The target is a DUF1330 domain-containing protein: MPKGYIIGHITVNDPEAYKEYIERDTPILLSHGARPIVRGGKAEVLEGETFERHVIFEFDSYEAALAAYNDPDYQEVAEIRRRTADSVILVVEGV

The starting binder is an antibody Fv: VH: EVQLQQSGAELVKAGASVKLSCPASGLFGEFDAIHWVKQRPEQGLEWIGRILPQSGTTKFDPKFQGKATITADTSSNTAYLQLSSLTSEDTAVYYCARELDPLSMYWGQGTTLTVSS VL: DIQMTQSSSSFSVSLGDRVTITCKATEDVKAGLAWYQQKPGSAPRLLISGAKFLETGVPSRFSGSGSGKDYTLSITSLQTEDVATYYCQQSYSFPHTFGGGTKLEIK

In silico complex, binder last:
């Protein structure tokens, strides 16, 4: 079965508040089966516009990844990210 | 492998101050945190506070505001806990614990502080 | 502050028992809960994070469960090396409070 991925591209504007988001989102994502495979690792932008922080969470399916994003508890916590960072968040199915 | 090597045992007189060190292996990541935890003899664990070494920001349990100061030096990769106006209630083992991004937690061996009158 | 209560300060147990340790929060901690094992003279050891996720190197006889305010650590087939004090800790809200600890003793 193809895996599902939440991919995030983020530029953090308020690091202390963003740390709170990290602490609160992680248990929720883990409860949906998330496996962090990229979380703020070293990155170099080779073409195009830039975000500073990149995350990839792997899930057992596209639907599992989407369910994690749509979890009301996650959405409440995600408001911290929205006010403390600029971000693009997407769900992608793997091969 | 991440390791924390806490400073050695301290015997300090009441009323003085002490600064405990927590040198870490490897550089602090952007969202790494150093936590400090107190454990009095034969008692439970108390969270004192934490620092994000890269930003210098801290959070404390209100019980320790005014008693504890937490700092970090990113050039030496070391966090510190300073305790002021020591009393017998400060006699305890003090642990530092490093939270990595992603969430991994590694504990130091603890520093025993004894406050003498 | 969120208070964490472990209902028993100690249990008398036998080798091979299934042991269940509970932890109750005064507010929903959204599975932001860890379990630690501590033996005398040693630092705490993280067993479980996120209420149910076993840390690397922790034997599979340990498991965690729960949600909201109510969390449980289970040990199946108790071994002699499992004799220790166990603490829960919430990390959902500052300050990151610990439970009072539950000590396991062999009867």
């Amino acid at each position: 079965m193809p895996k599902g991925y939440i991919i995030g591209h983020i530029t953090v504007n308020d690091p202390e508040a963003y740390k709170e988001y990290i602490e609160r989102d992680t248990p929720i994502l883990l409860s949906h089966g998330a496996r962090p495979i990229v979380r703020g690792g070293k990155a170099e932008v080779l073409e195009g516009e830039t975000f500073e922080r990149h995350v990839i969470f792997e899930f057992d399916s596209y639907e599992a990844a989407l369910a994690a994003y749509n979890d009301p508890d996650y959405q409440e916590v995600a408001e911290i990210r929205r006010r403390t960072a600029d971000s693009v968040i997407l769900v992608v199915e793997g091969v | 492998e991440v390791q924390l090597q806490q400073s050695g045992a301290e015997l300090v007189k009441a009323g003085a101050s002490v600064k405990l060190s927590c040198p870490a292996s490897g550089l602090f990541g952007e969202f790494d945190a150093i936590h400090w935890v107190k454990q009095r003899p034969e008692q439970g664990l108390e969270w004192i506070g934490r620092i994000l070494p890269q930003s210098g920001t801290t959070k404390f349990d209100p019980k320790f505001q005014g008693k504890a100061t937490i700092t970090a030096d990113t050039s030496s990769n070391t966090a510190y806990l300073q305790l002021s106006s020591l009393t017998s209630e400060d006699t305890a083992v003090y642990y530092c614990a490093r939270e990595l991004d992603p969430l991994s937690m590694y504990w130091g061996q603890g520093t025993t502080l004894t406050v003498s009158s | 502050d969120i208070q964490m209560t472990q209902s028993s300060s100690s249990f008398s147990v036998s080798l091979g028992d299934r042991v269940t340790i509970t932890c109750k929060a005064t507010e929903d901690v959204k599975a932001g809960l860890a379990w630690y094992q501590q033996k005398p003279g040693s630092a705490p050891r993280l067993l479980i994070s996120g209420a149910k996720f076993l840390e690397t190197g922790v034997p599979s006889r340990f498991s965690g469960s729960g949600s909201g305010k109510d969390y449980t650590l289970s040990i199946t087939s108790l071994q002699t090396e499992d004799v220790a004090t166990y603490y829960c800790q919430q990390s959902y809200s500052f300050p990151h409070t610990f439970g009072g600890g539950t000590k396991l003793e062999i009867k």

The site lies mostly on a helical stretch from P15 to S31, where acidic E16, E20 and E23 mingle with basic K19 and R24 and hydrophobic Y18, I22 and L30. Strands contribute V12, P36, R39 and R53, and another helix adds D73 and E76. Binder residues are marked VH or VL, target residues have no prefix, and numbering runs sequentially along each chain. Every structure and binding outcome here is computed, not measured. Each step modifies the reference, the best design so far.

What is the expected effect of VH A33→L with VH L52→S? The pair is expected to diminish binding. In the reference, VH A33 in CDR-H1 just grazes K19, while VH L52 in CDR-H2 rests against E16 and K19. One substitution adds bulk beside K19 and the other removes packing surface. The variant cannot be placed reliably on the target, so its contacts are unknown, and this step cannot apportion the blame.

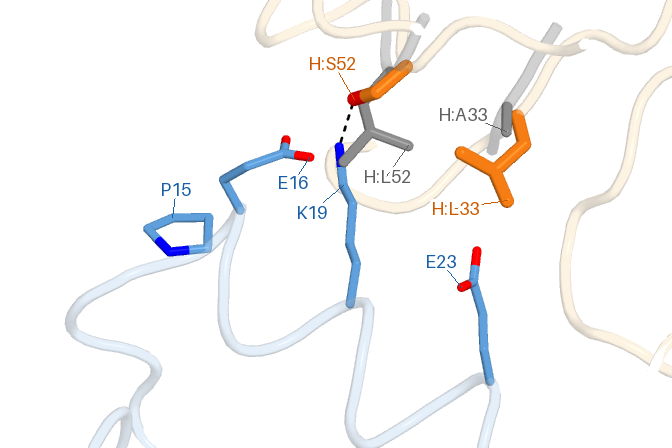
VH A33→L and VH L52→S are shown with old side chains in gray, new ones in orange, and target P15, E16, K19 and E23 in blue. Only one of the repeated predictions is pictured each time, with dashes for its possible hydrogen bonds; the text goes by what most predictions agree on, which may be fewer bonds.

If the budget covers only variants that improve binding, does VH Q54→E qualify? It doesn't; predicted binding is flat. Neither glutamine nor glutamate keeps a steady contact with the target from this CDR-H2 position, so the added charge has no evident partner.

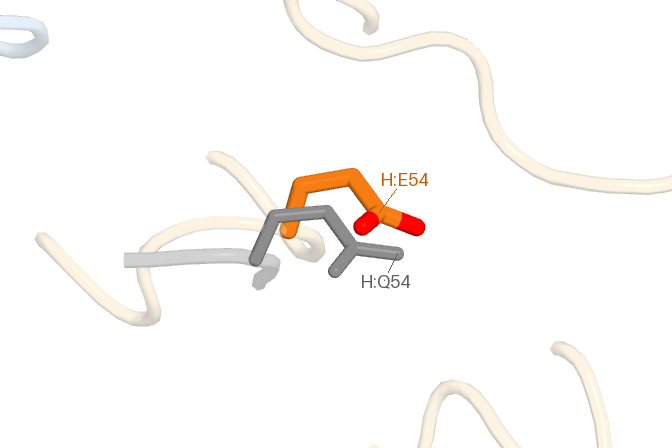
VH Q54→E is shown, with no target residue near enough to draw.

Would VH F31→W outcompete the reference for the target? No, it is predicted to lose. VH F31 in CDR-H1 nestles among V12, P15, Y18, K19, I22 and R53, with a backbone hydrogen bond to K19. Tryptophan keeps most of this but loses I22, and VH L52 leaves E16. The larger ring probably fits this pocket less well.

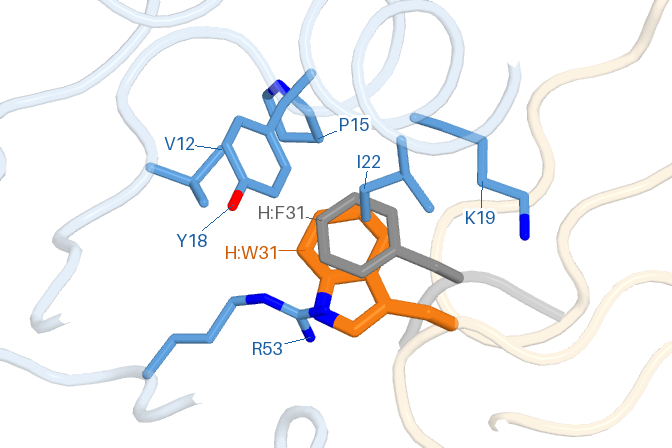
VH F31→W is shown among V12, P15, Y18, K19, I22 and R53.

Assume VH E99→Y is introduced. Is binding predicted to drop? Yes, and steeply. VH E99 in CDR-H3 forms a salt bridge with K19, although it also lies near the like-charged E23. With tyrosine, no dependable binding arrangement emerges. Losing the bridge and accommodating a bulky ring probably cost much more than any relief from repulsion.

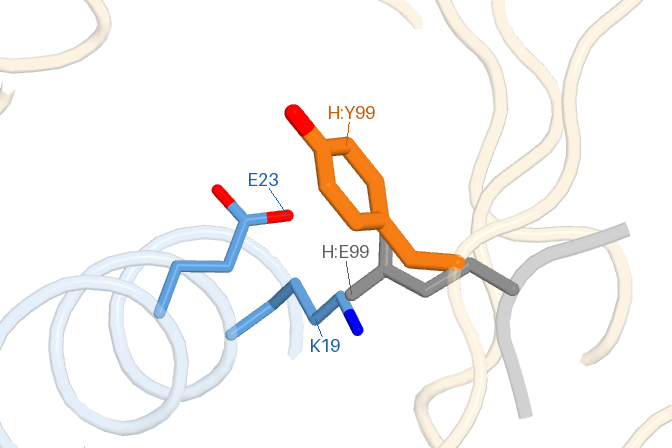
VH E99→Y is shown beside K19 and E23.

Would ordering VH P102→M with VL G32→R give you a better binder? No, the prediction is an equivalent one. VH P102 in CDR-H3 only brushes R39, whereas methionine packs against P36. VL G32 in CDR-L1 skims P27, whereas arginine forms a salt bridge with E23 but sits near positive R24. Meanwhile VH R50 loses its own bridge to E23, so gains and losses may cancel.

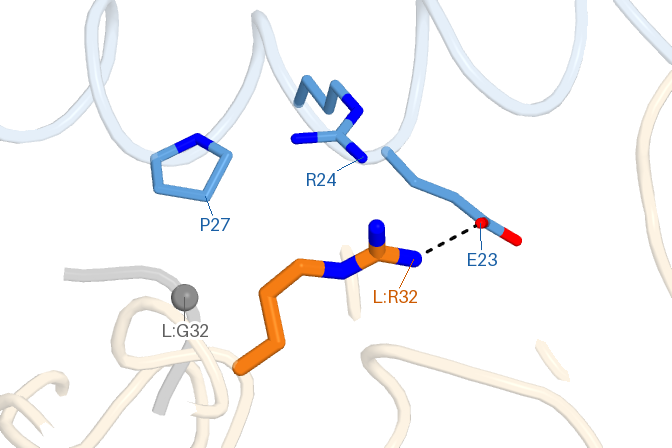
VL G32→R is shown with E23, R24 and P27.

Would dropping VL G50→E from your panel mean missing a better binder? No, it is predicted to bind about the same. Glutamate at this CDR-L2 position turns a glancing touch on P27 into packing, but proline offers its charge no partner. Elsewhere, VH R50 loses its bridge to E23 and VL F53 leaves S31, which may offset the gain.

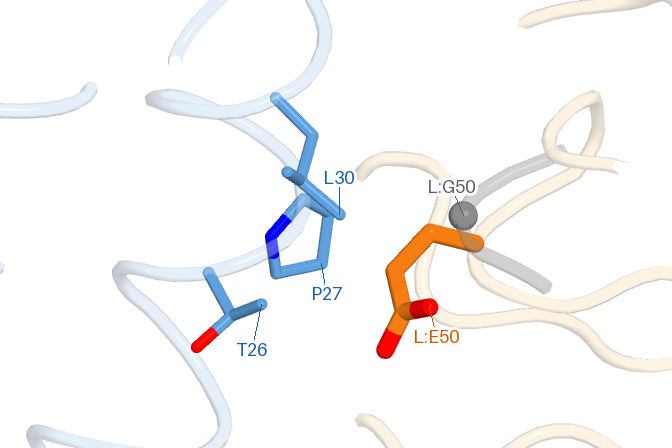
VL G50→E is shown with T26, P27 and L30.

What should you expect from VH A33→L alone? It is expected to diminish binding. Leucine presses on K19, which alanine hardly reaches, and the binder shifts on the target. VH P102 picks up I22 and T26, but E16 loses its salt bridge with VH R50 and its packing with VH K59. This substitution is thus unfavorable even with VH L52 intact, suggesting that the space beside K19 suits a small residue.

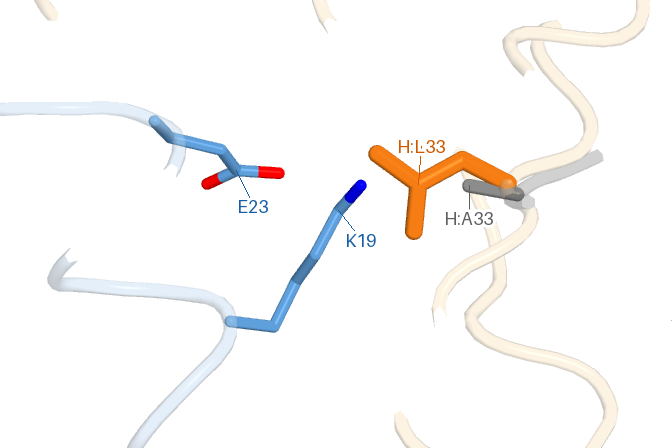
VH A33→L is shown beside K19 and E23.

Does VL A31→P earn a place in a budget reserved for improvements? It doesn't; modelled binding is unchanged. Alanine and proline both merely skim P27 from CDR-L1. VH P102 gains packing on R39 while VH L52 and VH K59 lose theirs on E16, with no evident net benefit.

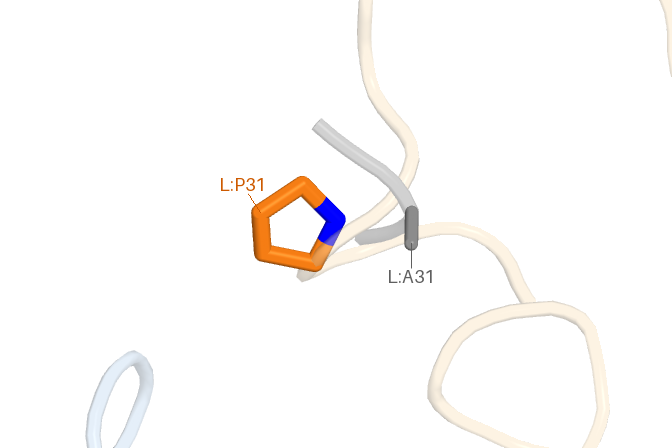
VL A31→P is shown with the old binder laid onto the new pose and no target residue near enough to draw.

Would VH F31→L beat the reference to the target? Plausibly not; they look evenly matched in the prediction. Leucine keeps P15, Y18, R53 and the backbone hydrogen bond, but gives up packing on V12, K19 and I22. VH D101 also loses its bridge to R53. New packing by VH E30 on P15 and VH P102 on I22 and E23 may compensate, so an aromatic ring appears dispensable.

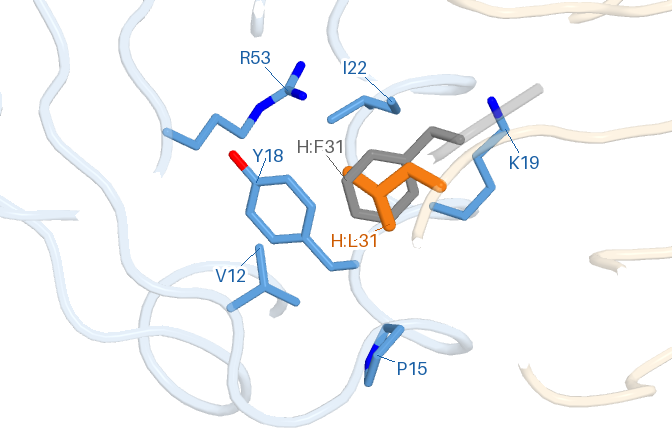
VH F31→L is shown among V12, P15, Y18, K19, I22 and R53.

Suppose VH E99→K and VH D101→A go in together. Is binding predicted to fall? Yes, it is. These CDR-H3 acids pair with K19 and R53 respectively, and both bridges vanish. The binder adopts a different pose, with VH K99 packing on E16 and making a backbone hydrogen bond to it, while VH A101 has no lasting contact. The target's basic residues seem to need acidic partners, though the two effects cannot be separated.

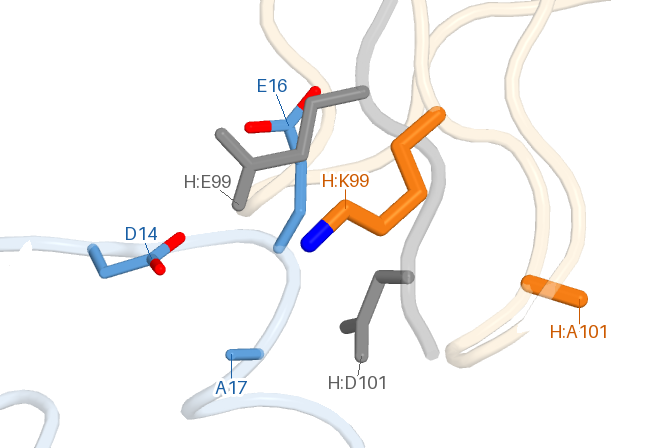
VH E99→K and VH D101→A are shown near D14, E16 and A17, with the old binder laid onto the new pose.

Would ordering VL K52→S get you a better binder than you have? Yes, a far better one by prediction, and it becomes the reference. Lysine at this CDR-L2 position only grazes S31, and serine only grazes L30 and S31. Farther away, VH K59 gains a salt bridge to E20 and VL F94 packs on that same residue. Against this, VH R50, VH L52 and VH T57 lose contacts with E16, and VL D28 nears like-charged D73. Removing a long, charged side chain may let the binder settle differently, but the contacts do not explain so large a gain.

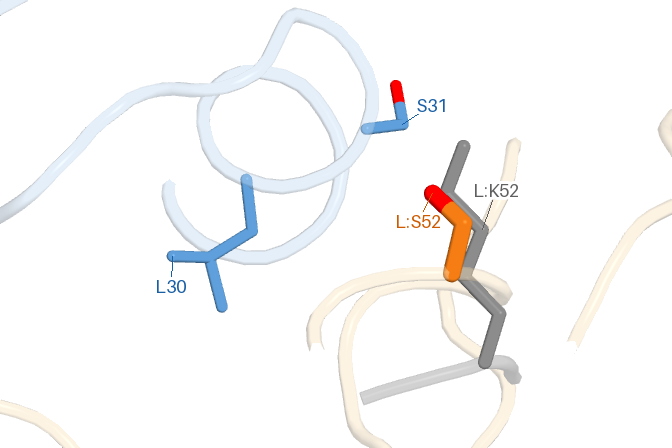
VL K52→S is shown beside L30 and S31.

If you left VL F94→H off the panel, would you miss a better binder? Yes, it is predicted to bind better, and it joins VL S52 in the reference. Histidine in CDR-L3 preserves phenylalanine's packing on E20 and adds a hydrogen bond to E23. A polar ring plausibly suits this acidic patch better than a hydrocarbon one. E16 also regains its salt bridge with VH R50 and its hydrogen bond with VH T57.

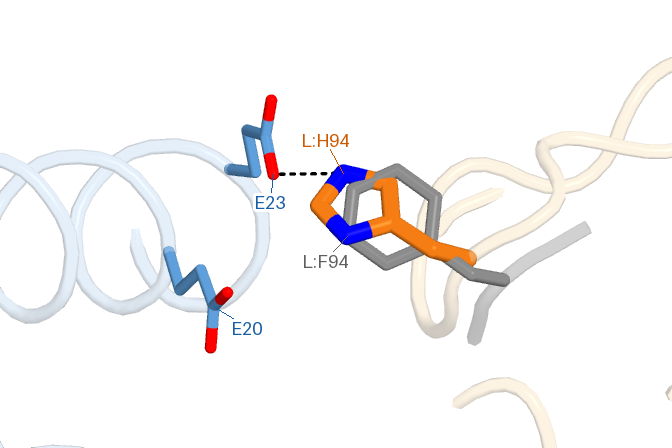
VL F94→H is shown beside E20 and E23.

In brief, what is VH F31→R expected to do to binding? It is expected to diminish it greatly. Arginine retains packing on Y18 and R53 and the backbone hydrogen bond, but no longer packs on V12, P15, K19 or I22. It also brings positive charge close to R53. Since leucine sheds some of the same packing without penalty in an earlier reference, charge in a largely hydrophobic pocket is the likelier problem.

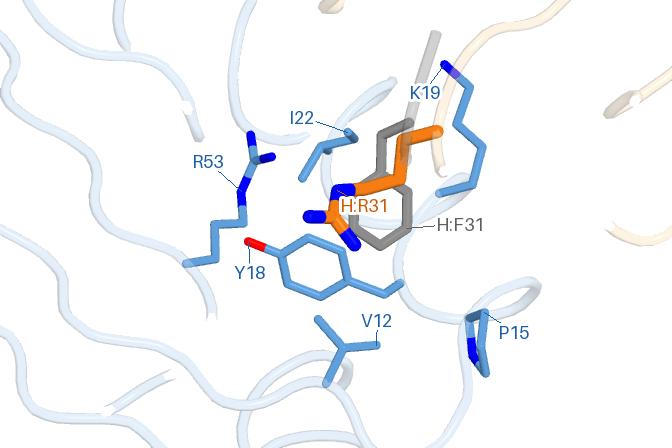
VH F31→R is shown among V12, P15, Y18, K19, I22 and R53.

With funds only for stronger binders, does VL A31→I qualify? It doesn't; predicted binding goes down. Alanine lightly touches P27 and S31, while isoleucine packs against P27. However, VH K59 loses its bridge to E20, and packing disappears between VL K30 and D73 and between VL H96 and E23. Given the earlier tolerance of compact proline, branched bulk may be what disturbs the fit.

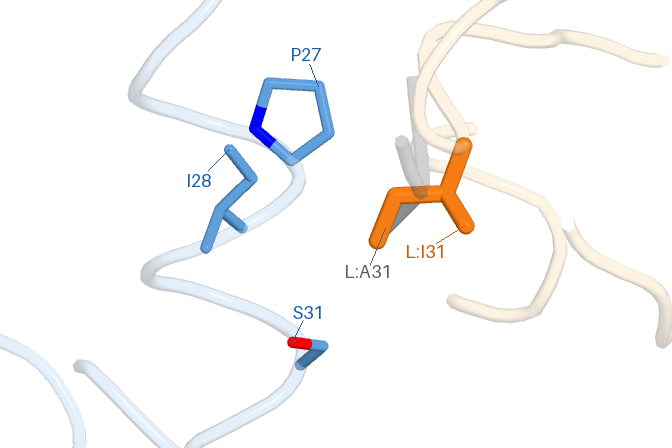
VL A31→I is shown with P27, I28 and S31.

Would a variant with VH R50→K and VH T57→R outcompete the reference? No, the modelling suggests it would lose. In CDR-H2, VH R50 bridges both E16 and E23, and VH T57 hydrogen-bonds to E16. Afterward, lysine reaches only E23 and the new arginine takes over the bridge to E16. Both acids still have partners, but E20 loses its bridge with VH K59 and its packing with VL H94. That may explain the decline, though neither substitution is tested alone.

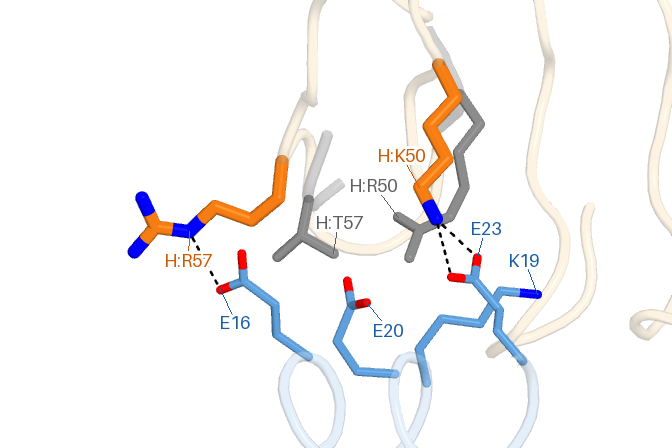
VH R50→K and VH T57→R are shown with E16, K19, E20 and E23.

Assume VH L100→K and VH D101→E are introduced. Is binding predicted to drop? No, it is predicted to rise, and both enter the reference. Neither leucine nor lysine at VH 100 holds a steady target contact. Glutamate at VH 101 keeps aspartate's salt bridges to R39 and R53, while VH P102 gains a backbone hydrogen bond to R39 and VH L103 packs on P36. The longer acid may let CDR-H3 sit more comfortably, but the credit belongs to the pair.

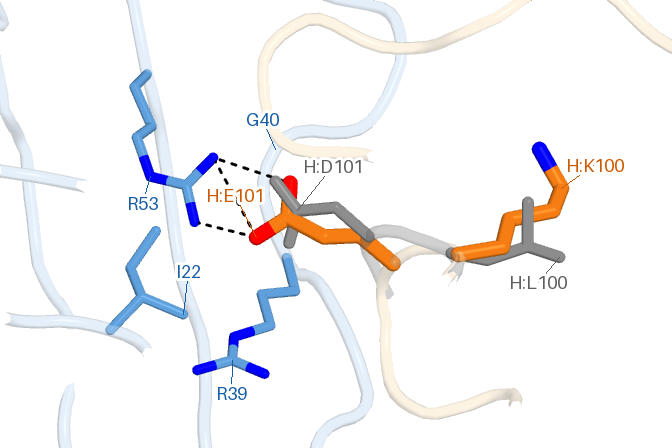
VH L100→K and VH D101→E are shown with I22, R39, G40 and R53.

Would an order for VL K30→H with VL H94→N deliver a better binder? No, the prediction is a worse one. VL K30 in CDR-L1 packs on I28 and D73 and forms salt bridges with D73 and E76. Histidine, shorter and mostly neutral, keeps only the packing. Asparagine at VL 94 hydrogen-bonds to E20 but gives up the ring's packing there and its bond to E23, although VL H96 gains one. The lost bridges are a plausible cause, but either substitution could contribute.

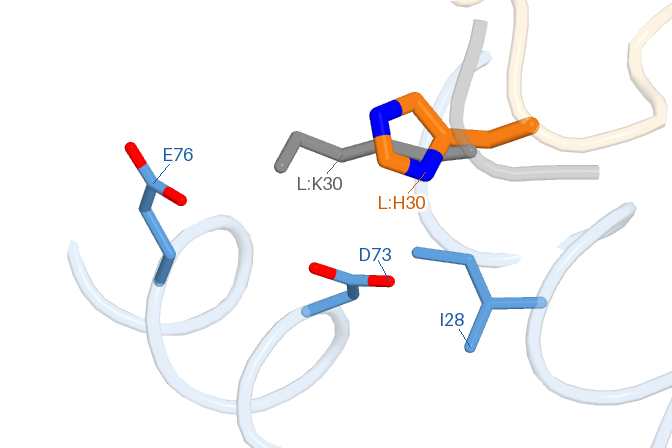
VL K30→H is shown with I28, D73 and E76.

The best design overall carries VL K52→S, VL F94→H, VH L100→K and VH D101→E. It is predicted to bind far better than the start, with a confidently modelled interface.

Its sequence is: VH: EVQLQQSGAELVKAGASVKLSCPASGLFGEFDAIHWVKQRPEQGLEWIGRILPQSGTTKFDPKFQGKATITADTSSNTAYLQLSSLTSEDTAVYYCAREKEPLSMYWGQGTTLTVSS VL: DIQMTQSSSSFSVSLGDRVTITCKATEDVKAGLAWYQQKPGSAPRLLISGASFLETGVPSRFSGSGSGKDYTLSITSLQTEDVATYYCQQSYSHPHTFGGGTKLEIK

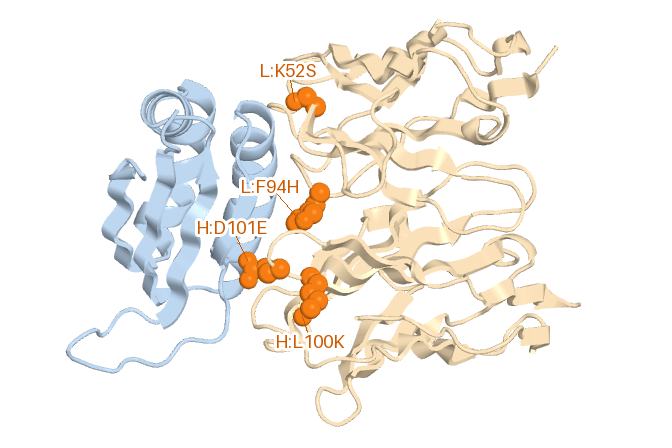
The whole final complex is shown with the target in pale blue, the binder in pale orange, and side chains that differ from the start as orange spheres.

What, then, does this target want from a binder? The predictions favor a hydrophobic anchor surrounded by matched charges. Phenylalanine or leucine at VH 31 suits the pocket around Y18. Acids at VH 99 and VH 101 meet K19, R39 and R53, with VH E101 favored in the company of VH K100. Basic VH R50 and VH K59, helped by polar VH T57 and VL H94, cover E16, E20 and E23, while VL K30 pairs with D73 and E76. Where the binder only skims the target, the predictions favor compact residues: serine at VL 52, and alanine at VH 33 and VL 31.

They disfavor tryptophan and especially arginine at VH 31, replacing the acid at VH 99, and branched bulk at VH 33 or VL 31. A new local contact is worth judging by what it costs elsewhere, because here it often comes with the loss of an existing salt bridge.